User: The target is an anti-sigma factor antagonist from Actinomycetes: MNLNVSTHAHHAVVRPEGRLTASGAPRLKQAIKKLIDDGNPRIVVDLAQTEFIDSSGLGALIGGLKAARLAEGDLRLAAASDSVKSVLKLTSLDRVLRDHPTVEAAFGDG

The starting nanobody, numbered sequentially along its chain, is: DVQLVESGGGLVQPGGSLRLSCAASGFTLGDAILGWFRQAPGKEREFIGAIRWSDGSTYYADSEQGRFTISRDNSKNTLYLQMNSLRPEDTAVYYCAKLEVDISEDGVRFDAKYWGQGTLVTVSS

A model of the two together, with the target as the first chain:
Amino acid sequence: MNLNVSTHAHHAVVRPEGRLTASGAPRLKQAIKKLIDDGNPRIVVDLAQTEFIDSSGLGALIGGLKAARLAEGDLRLAAASDSVKSVLKLTSLDRVLRDHPTVEAAFGDG
Amino acid sequence: DVQLVESGGGLVQPGGSLRLSCAASGFTLGDAILGWFRQAPGKEREFIGAIRWSDGSTYYADSEQGRFTISRDNSKNTLYLQMNSLRPEDTAVYYCAKLEVDISEDGVRFDAKYWGQGTLVTVSS
């Protein structure tokens, strides 16, 4: 899993590429923690290049959401594939980890 | 009483395909979550994947490499497992199960509440 991180005026973007599983979930958690520690608590996880997500990947997203909200920010998803959307629906996590069509739309309403 | 009956197992050669069925009765399928497991000789039962009946959404174990597809037919109250590109290491008894889902920041856990009797799949050259 490759991981791309960028910062913008009002949010940061983390893009996992490939499979978000036990082998990659710690790196995602660490990247989110670093962004929050560096003053970027408004985070978009860009799922455009995420091919698969398992229980470990979901745990990383849940933990990241919690950490971002504790820092008075938020964690939002963008561009999830149909397979990733299916996992979110099956687990009912789509109710707390909202997917947005684009990175730009994720914090469009603030 | 919950009943789950697997069928469709048998002998298949490596590289072949097989579709397993699981007939469900004795409960309201509605928003139920059903899944597939397998147990190879001498090993513990291994999770393959799950489906939410109401909307057909699926989740697969990381060890699954895109060769297996879970689906259902609402008109027949039947869960399916389509298995492609079968290998000798896929030899196992395959079970369907009715699941409960636990969610935390440690991850997502699927607990089987009810099991079928299993159907044997043998992959041999």

Every structure and binding effect here is computed, not measured.

Would a mutant with A50I, R52I and V108L outcompete the starting nanobody?

Reply: No, it is predicted to lose by a wide margin. In the original CDR2, R52 rests on target L90 and hydrogen-bonds to its backbone and to target S92, while A50 only grazes L90. In CDR3, V108 sits against target S55, L58 and T91. An isoleucine side chain cannot make arginine's hydrogen bonds, but the mutant has no reliable pose, and no single swap can be blamed.

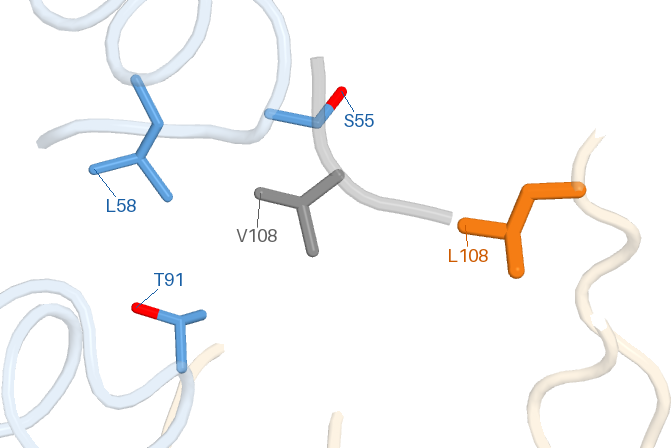
V108L laid onto the earlier design's pose, with the old side chain gray, the new one orange, and target S55, L58 and T91 blue. Each close-up shows one of several predicted models, with close polar atoms joined by dashes; a bond that most other predictions lack is treated as absent in the text.

User: Up, down or flat: how does I103T affect binding?

Reply: Up, by prediction, so this mutant becomes the incumbent. The CDR3 isoleucine touches target T91 and L93, whereas threonine keeps only L93. Losing a contact doesn't explain a gain, though a smaller, more polar side chain may sit more comfortably here.

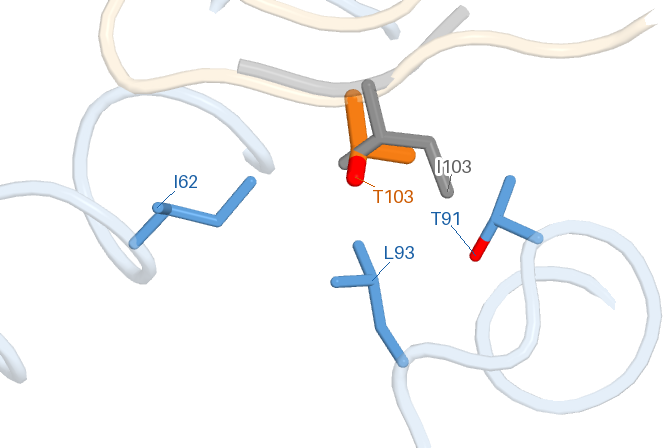
I103T with target I62, T91 and L93.

User: Does binding get better or worse with R52K?

Reply: Most likely neither, the predictions say, so the incumbent keeps R52. Lysine still leans on target L90, but trades the hydrogen bonds to L90 and S92 for one to the target's K89 backbone. One long, positive side chain apparently stands in for the other.

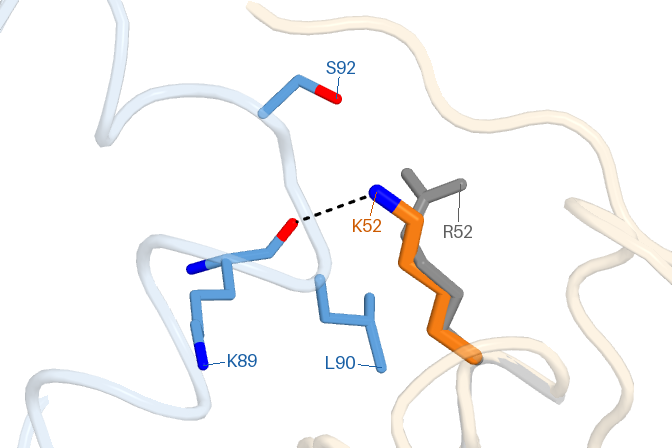
R52K with target K89, L90 and S92.

User: Good or bad for binding: T58S?

Reply: Neither, as modelled, and the incumbent stays. This CDR2 residue bonds to target S86 through its backbone, which may be why threonine's methyl group is dispensable. Binder Y59 gains contact with target S55, to no evident benefit.

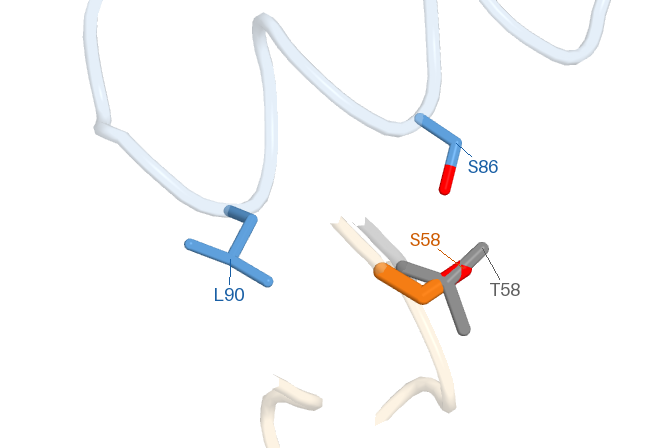
T58S with target S86 and L90.

User: Would S104N, E105D and G107D together beat the incumbent?

Reply: No, they are expected to lose heavily. In the incumbent's CDR3, E105 lies against target G63 and K66 and forms a salt bridge with K66. Binder S104 skims target G59 and I62, and binder G107 skims target S55 and G59. Shortening the acid or replacing a flexible glycine could upset the loop's fit along this helix, but without a dependable pose that is conjecture.

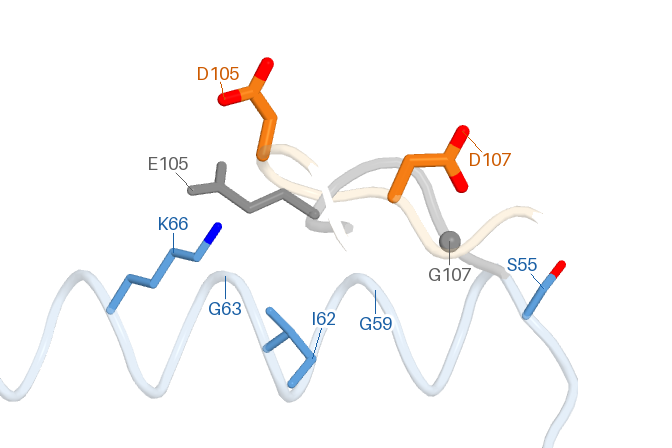
E105D and G107D with target S55, G59, I62, G63 and K66.

User: Is binding up, down or flat with Y59E, S104F and D106Y?

Reply: Far down, in the prediction. CDR2's Y59 covers target D54, V87 and L90 and hydrogen-bonds to the target's S55 backbone. Glutamate would remove the ring and bring negative charge near D54, while the other swaps add bulk where CDR3 just brushes the target. No trustworthy pose emerges to separate these possibilities.

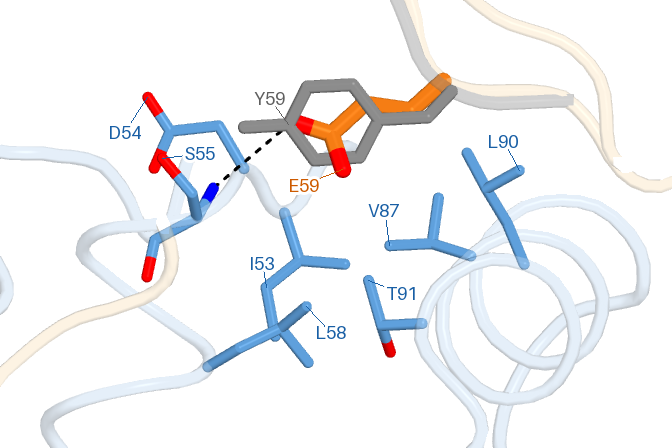
Y59E with target residues including D54, S55, V87 and L90.

User: Better or worse with T103Y?

Reply: Much worse, by prediction. Tyrosine keeps threonine's contact with target L93, and adds packing and a hydrogen bond at target T91. Binder V108 gains a backbone bond to target S55 but loses T91, and binder E105 stops packing against target K66. The large ring may win its contacts at the expense of the loop's overall fit.

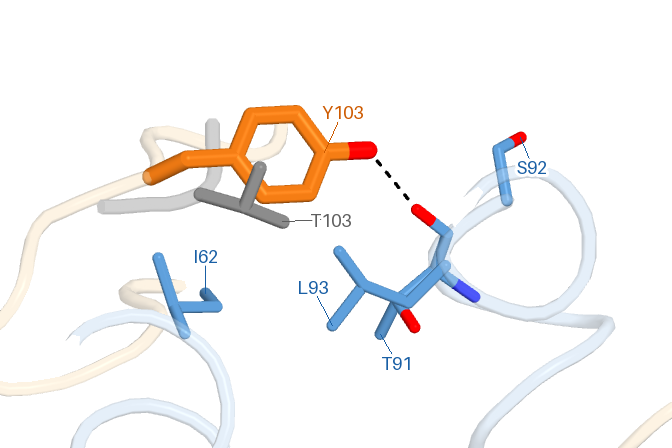
T103Y with target I62, T91, S92 and L93.

User: Good or bad: R52K, T58S and S104D together?

Reply: Good, as computed, and all three join I103T in the new incumbent. Binder K52 again shifts its hydrogen bonding to the target's K89 backbone, and S58 keeps the bond to target S86. Binder D104, like the serine, hardly reaches target G59 and I62, while E105 loses packing against target K66. These contacts don't account for the gain. The first two swaps are neutral alone, which suggests S104D or the combination, but S104D is not isolated.

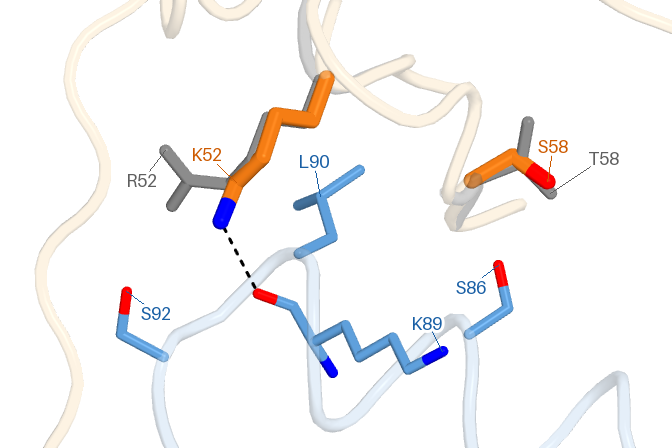
R52K and T58S with target S86, K89, L90 and S92.

User: Would S58E, D104L and D106Y outcompete that incumbent?

Reply: No, they are predicted to fall far behind, with no convincing pose. Glutamate could in principle keep S58's backbone bond to target S86. The other swaps replace two CDR3 acids near the target's G59 and I62 helix with larger, greasier groups. That stretch may prefer small polar residues, though the cause is unresolved.

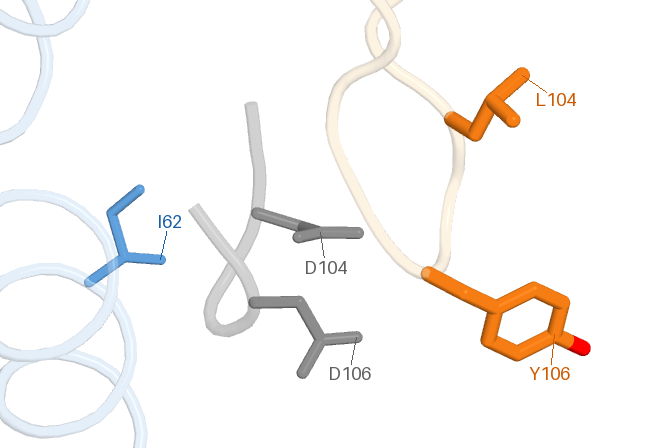
D106Y and D104L laid onto the earlier design's pose, with target I62.

User: Up, down or flat for V101D?

Reply: Down, as modelled. This CDR3 valine scarcely meets target T91, while aspartate presses against it. However, binder Y59 loses its packing on target D54 and L90, and framework D62 of the binder loses its backbone bond to target R19. Accommodating a charge here may shift the nanobody off more useful contacts.

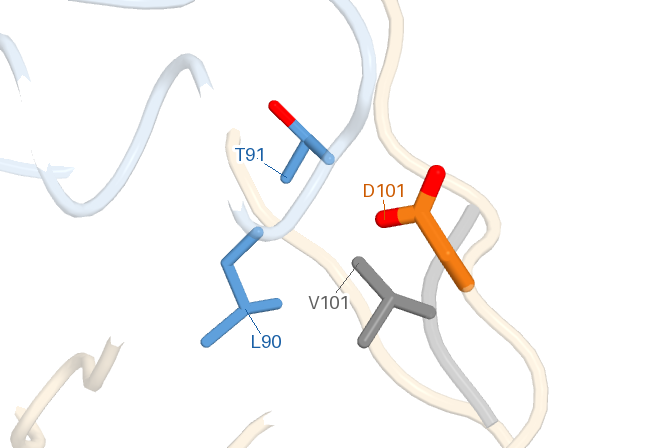
V101D with target L90 and T91.

User: With S57G, is binding stronger or weaker?

Reply: Weaker, the predictions suggest. The CDR2 serine nestles against target S86 and L90, which glycine hardly reaches. Binder S58 also loses its bond to S86, and binder D62 loses its backbone bond to target R19 and its contact with target F52. Glycine's flexibility may loosen this whole segment.

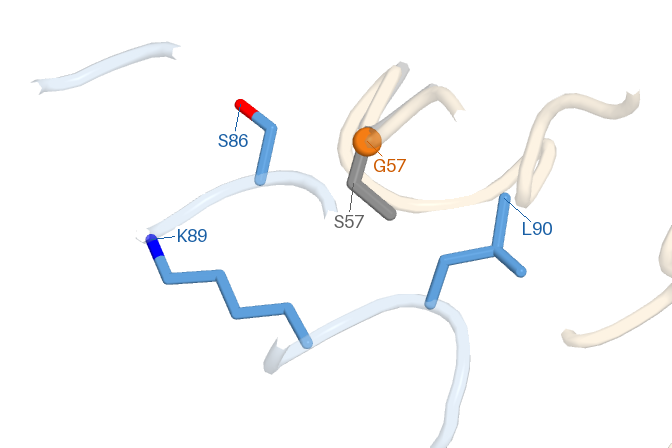
S57G with target S86, K89 and L90.

User: Good or bad for binding: Y59I?

Reply: Bad, by prediction. Isoleucine still touches target D54, V87 and L90, but has no hydroxyl to bond to the target's S55 backbone. A new salt bridge from binder D55 to target K89 and a hydrogen bond from binder D62 to target T21 don't compensate. The site seems to want tyrosine's polar tip or flat ring.

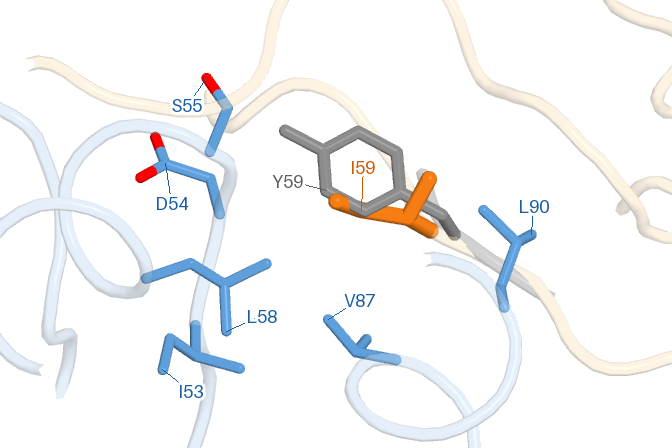
Y59I with target residues including D54, S55, V87 and L90.

User: Would S58T, E105D and D111E win against the incumbent?

Reply: No, they are expected to lose. Binder T58 keeps the backbone bond to target S86, D105 keeps the salt bridge to target K66, and CDR3 position 111 makes no lasting contact either way. Binder V108 loses its backbone bond to target S55. Perhaps the shorter acid tugs the loop to reach K66, but the swaps can't be separated.

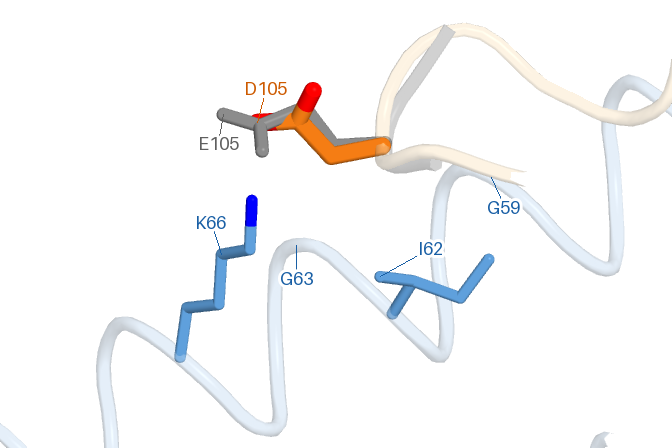
E105D with target G59, I62, G63 and K66.

User: Up, down or flat with E105P?

Reply: Sharply down, as computed. Proline gives up the salt bridge to target K66 and only brushes that helix. Binder V108 loses its backbone bond to target S55, and a new bridge from binder D55 to target K89 is no rescue. Both the missing charge and proline's rigid backbone could contribute.

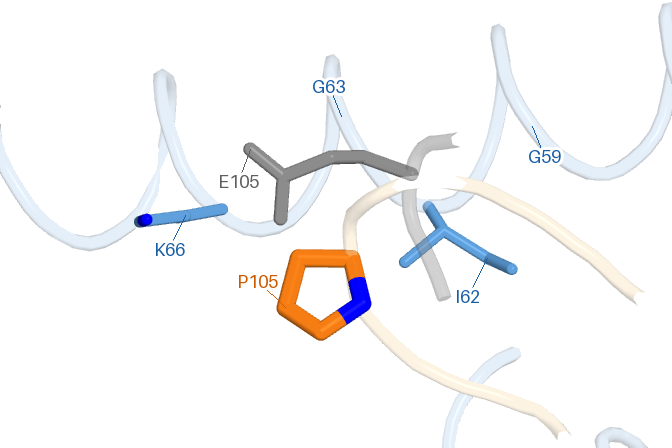
E105P with target G59, I62, G63 and K66.

User: Better or worse with G56A, D104N and F110I?

Reply: Much worse, in the prediction. CDR3's F110 rests on target L90, whereas isoleucine finds no stable contact. Binder positions 56, near target S86, and 104, near target G59 and I62, remain marginal. The lost ring is the visible suspect, but removing a CDR2 glycine or a CDR3 charge may matter too.

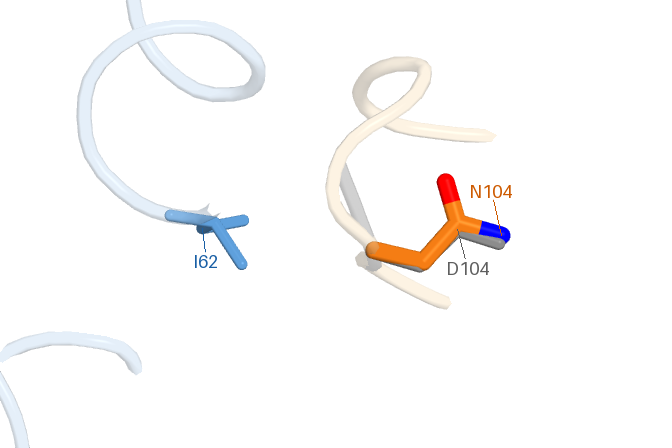
D104N with target I62.

User: Good or bad for binding: I33Y?

Reply: Good, by prediction, and it becomes the incumbent. The CDR1 isoleucine only just reaches target L90, while tyrosine lies against it and hydrogen-bonds to its backbone. Binder S57 also gains contact with target K89, and binder E105 with target I62. Tyrosine's longer reach plausibly lets it satisfy both the greasy side chain and the polar backbone of L90.

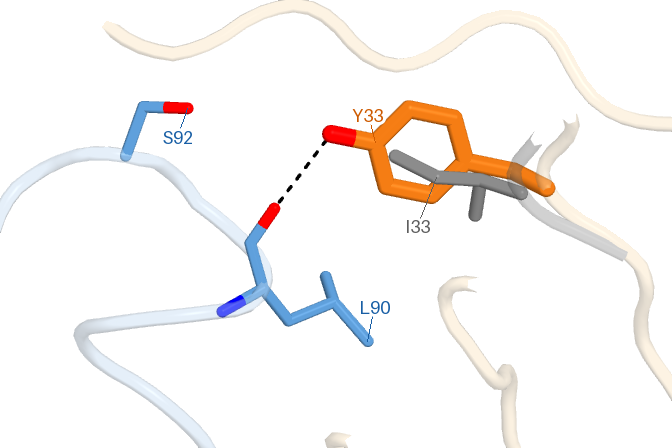
I33Y with target L90 and S92.

User: Which design is best overall?

Reply: The one carrying I33Y, R52K, T58S, I103T and S104D. Its interface is confidently modelled, and it is predicted to bind far better than the start: DVQLVESGGGLVQPGGSLRLSCAASGFTLGDAYLGWFRQAPGKEREFIGAIKWSDGSSYYADSEQGRFTISRDNSKNTLYLQMNSLRPEDTAVYYCAKLEVDTDEDGVRFDAKYWGQGTLVTVSS

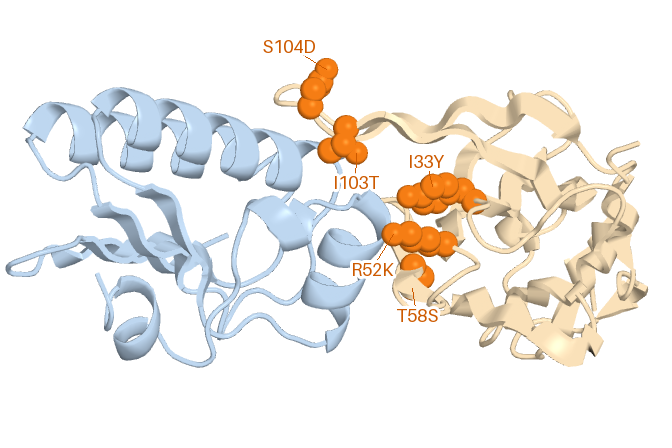
The final complex, with the target pale blue, the binder pale orange, and side chains that differ from the start as orange spheres.

User: What does this target want from a binder?

Reply: The predictions favor surrounding target L90 with binder Y33, K52, S57, Y59 and F110, combining aromatic packing with hydrogen bonds to the target's backbone. On the binder, tyrosine is favored at 33 and 59, lysine or arginine serves at 52, and serine or threonine serves at 58. Framework D62 adds a salt bridge to target R19, though no swap tests it.

In CDR3, they favor a small threonine at 103 against target L93, and glutamate at 105 reaching target K66. The best design also has aspartate at 104 and keeps V108 against target S55, L58 and T91.

They disfavor glycine at binder position 57, isoleucine at 59, aspartate at 101, a large ring at 103 and proline at 105. Bulky residues at 104 and 106, and loss of the F110 ring, also look risky, although that evidence comes only from combined swaps.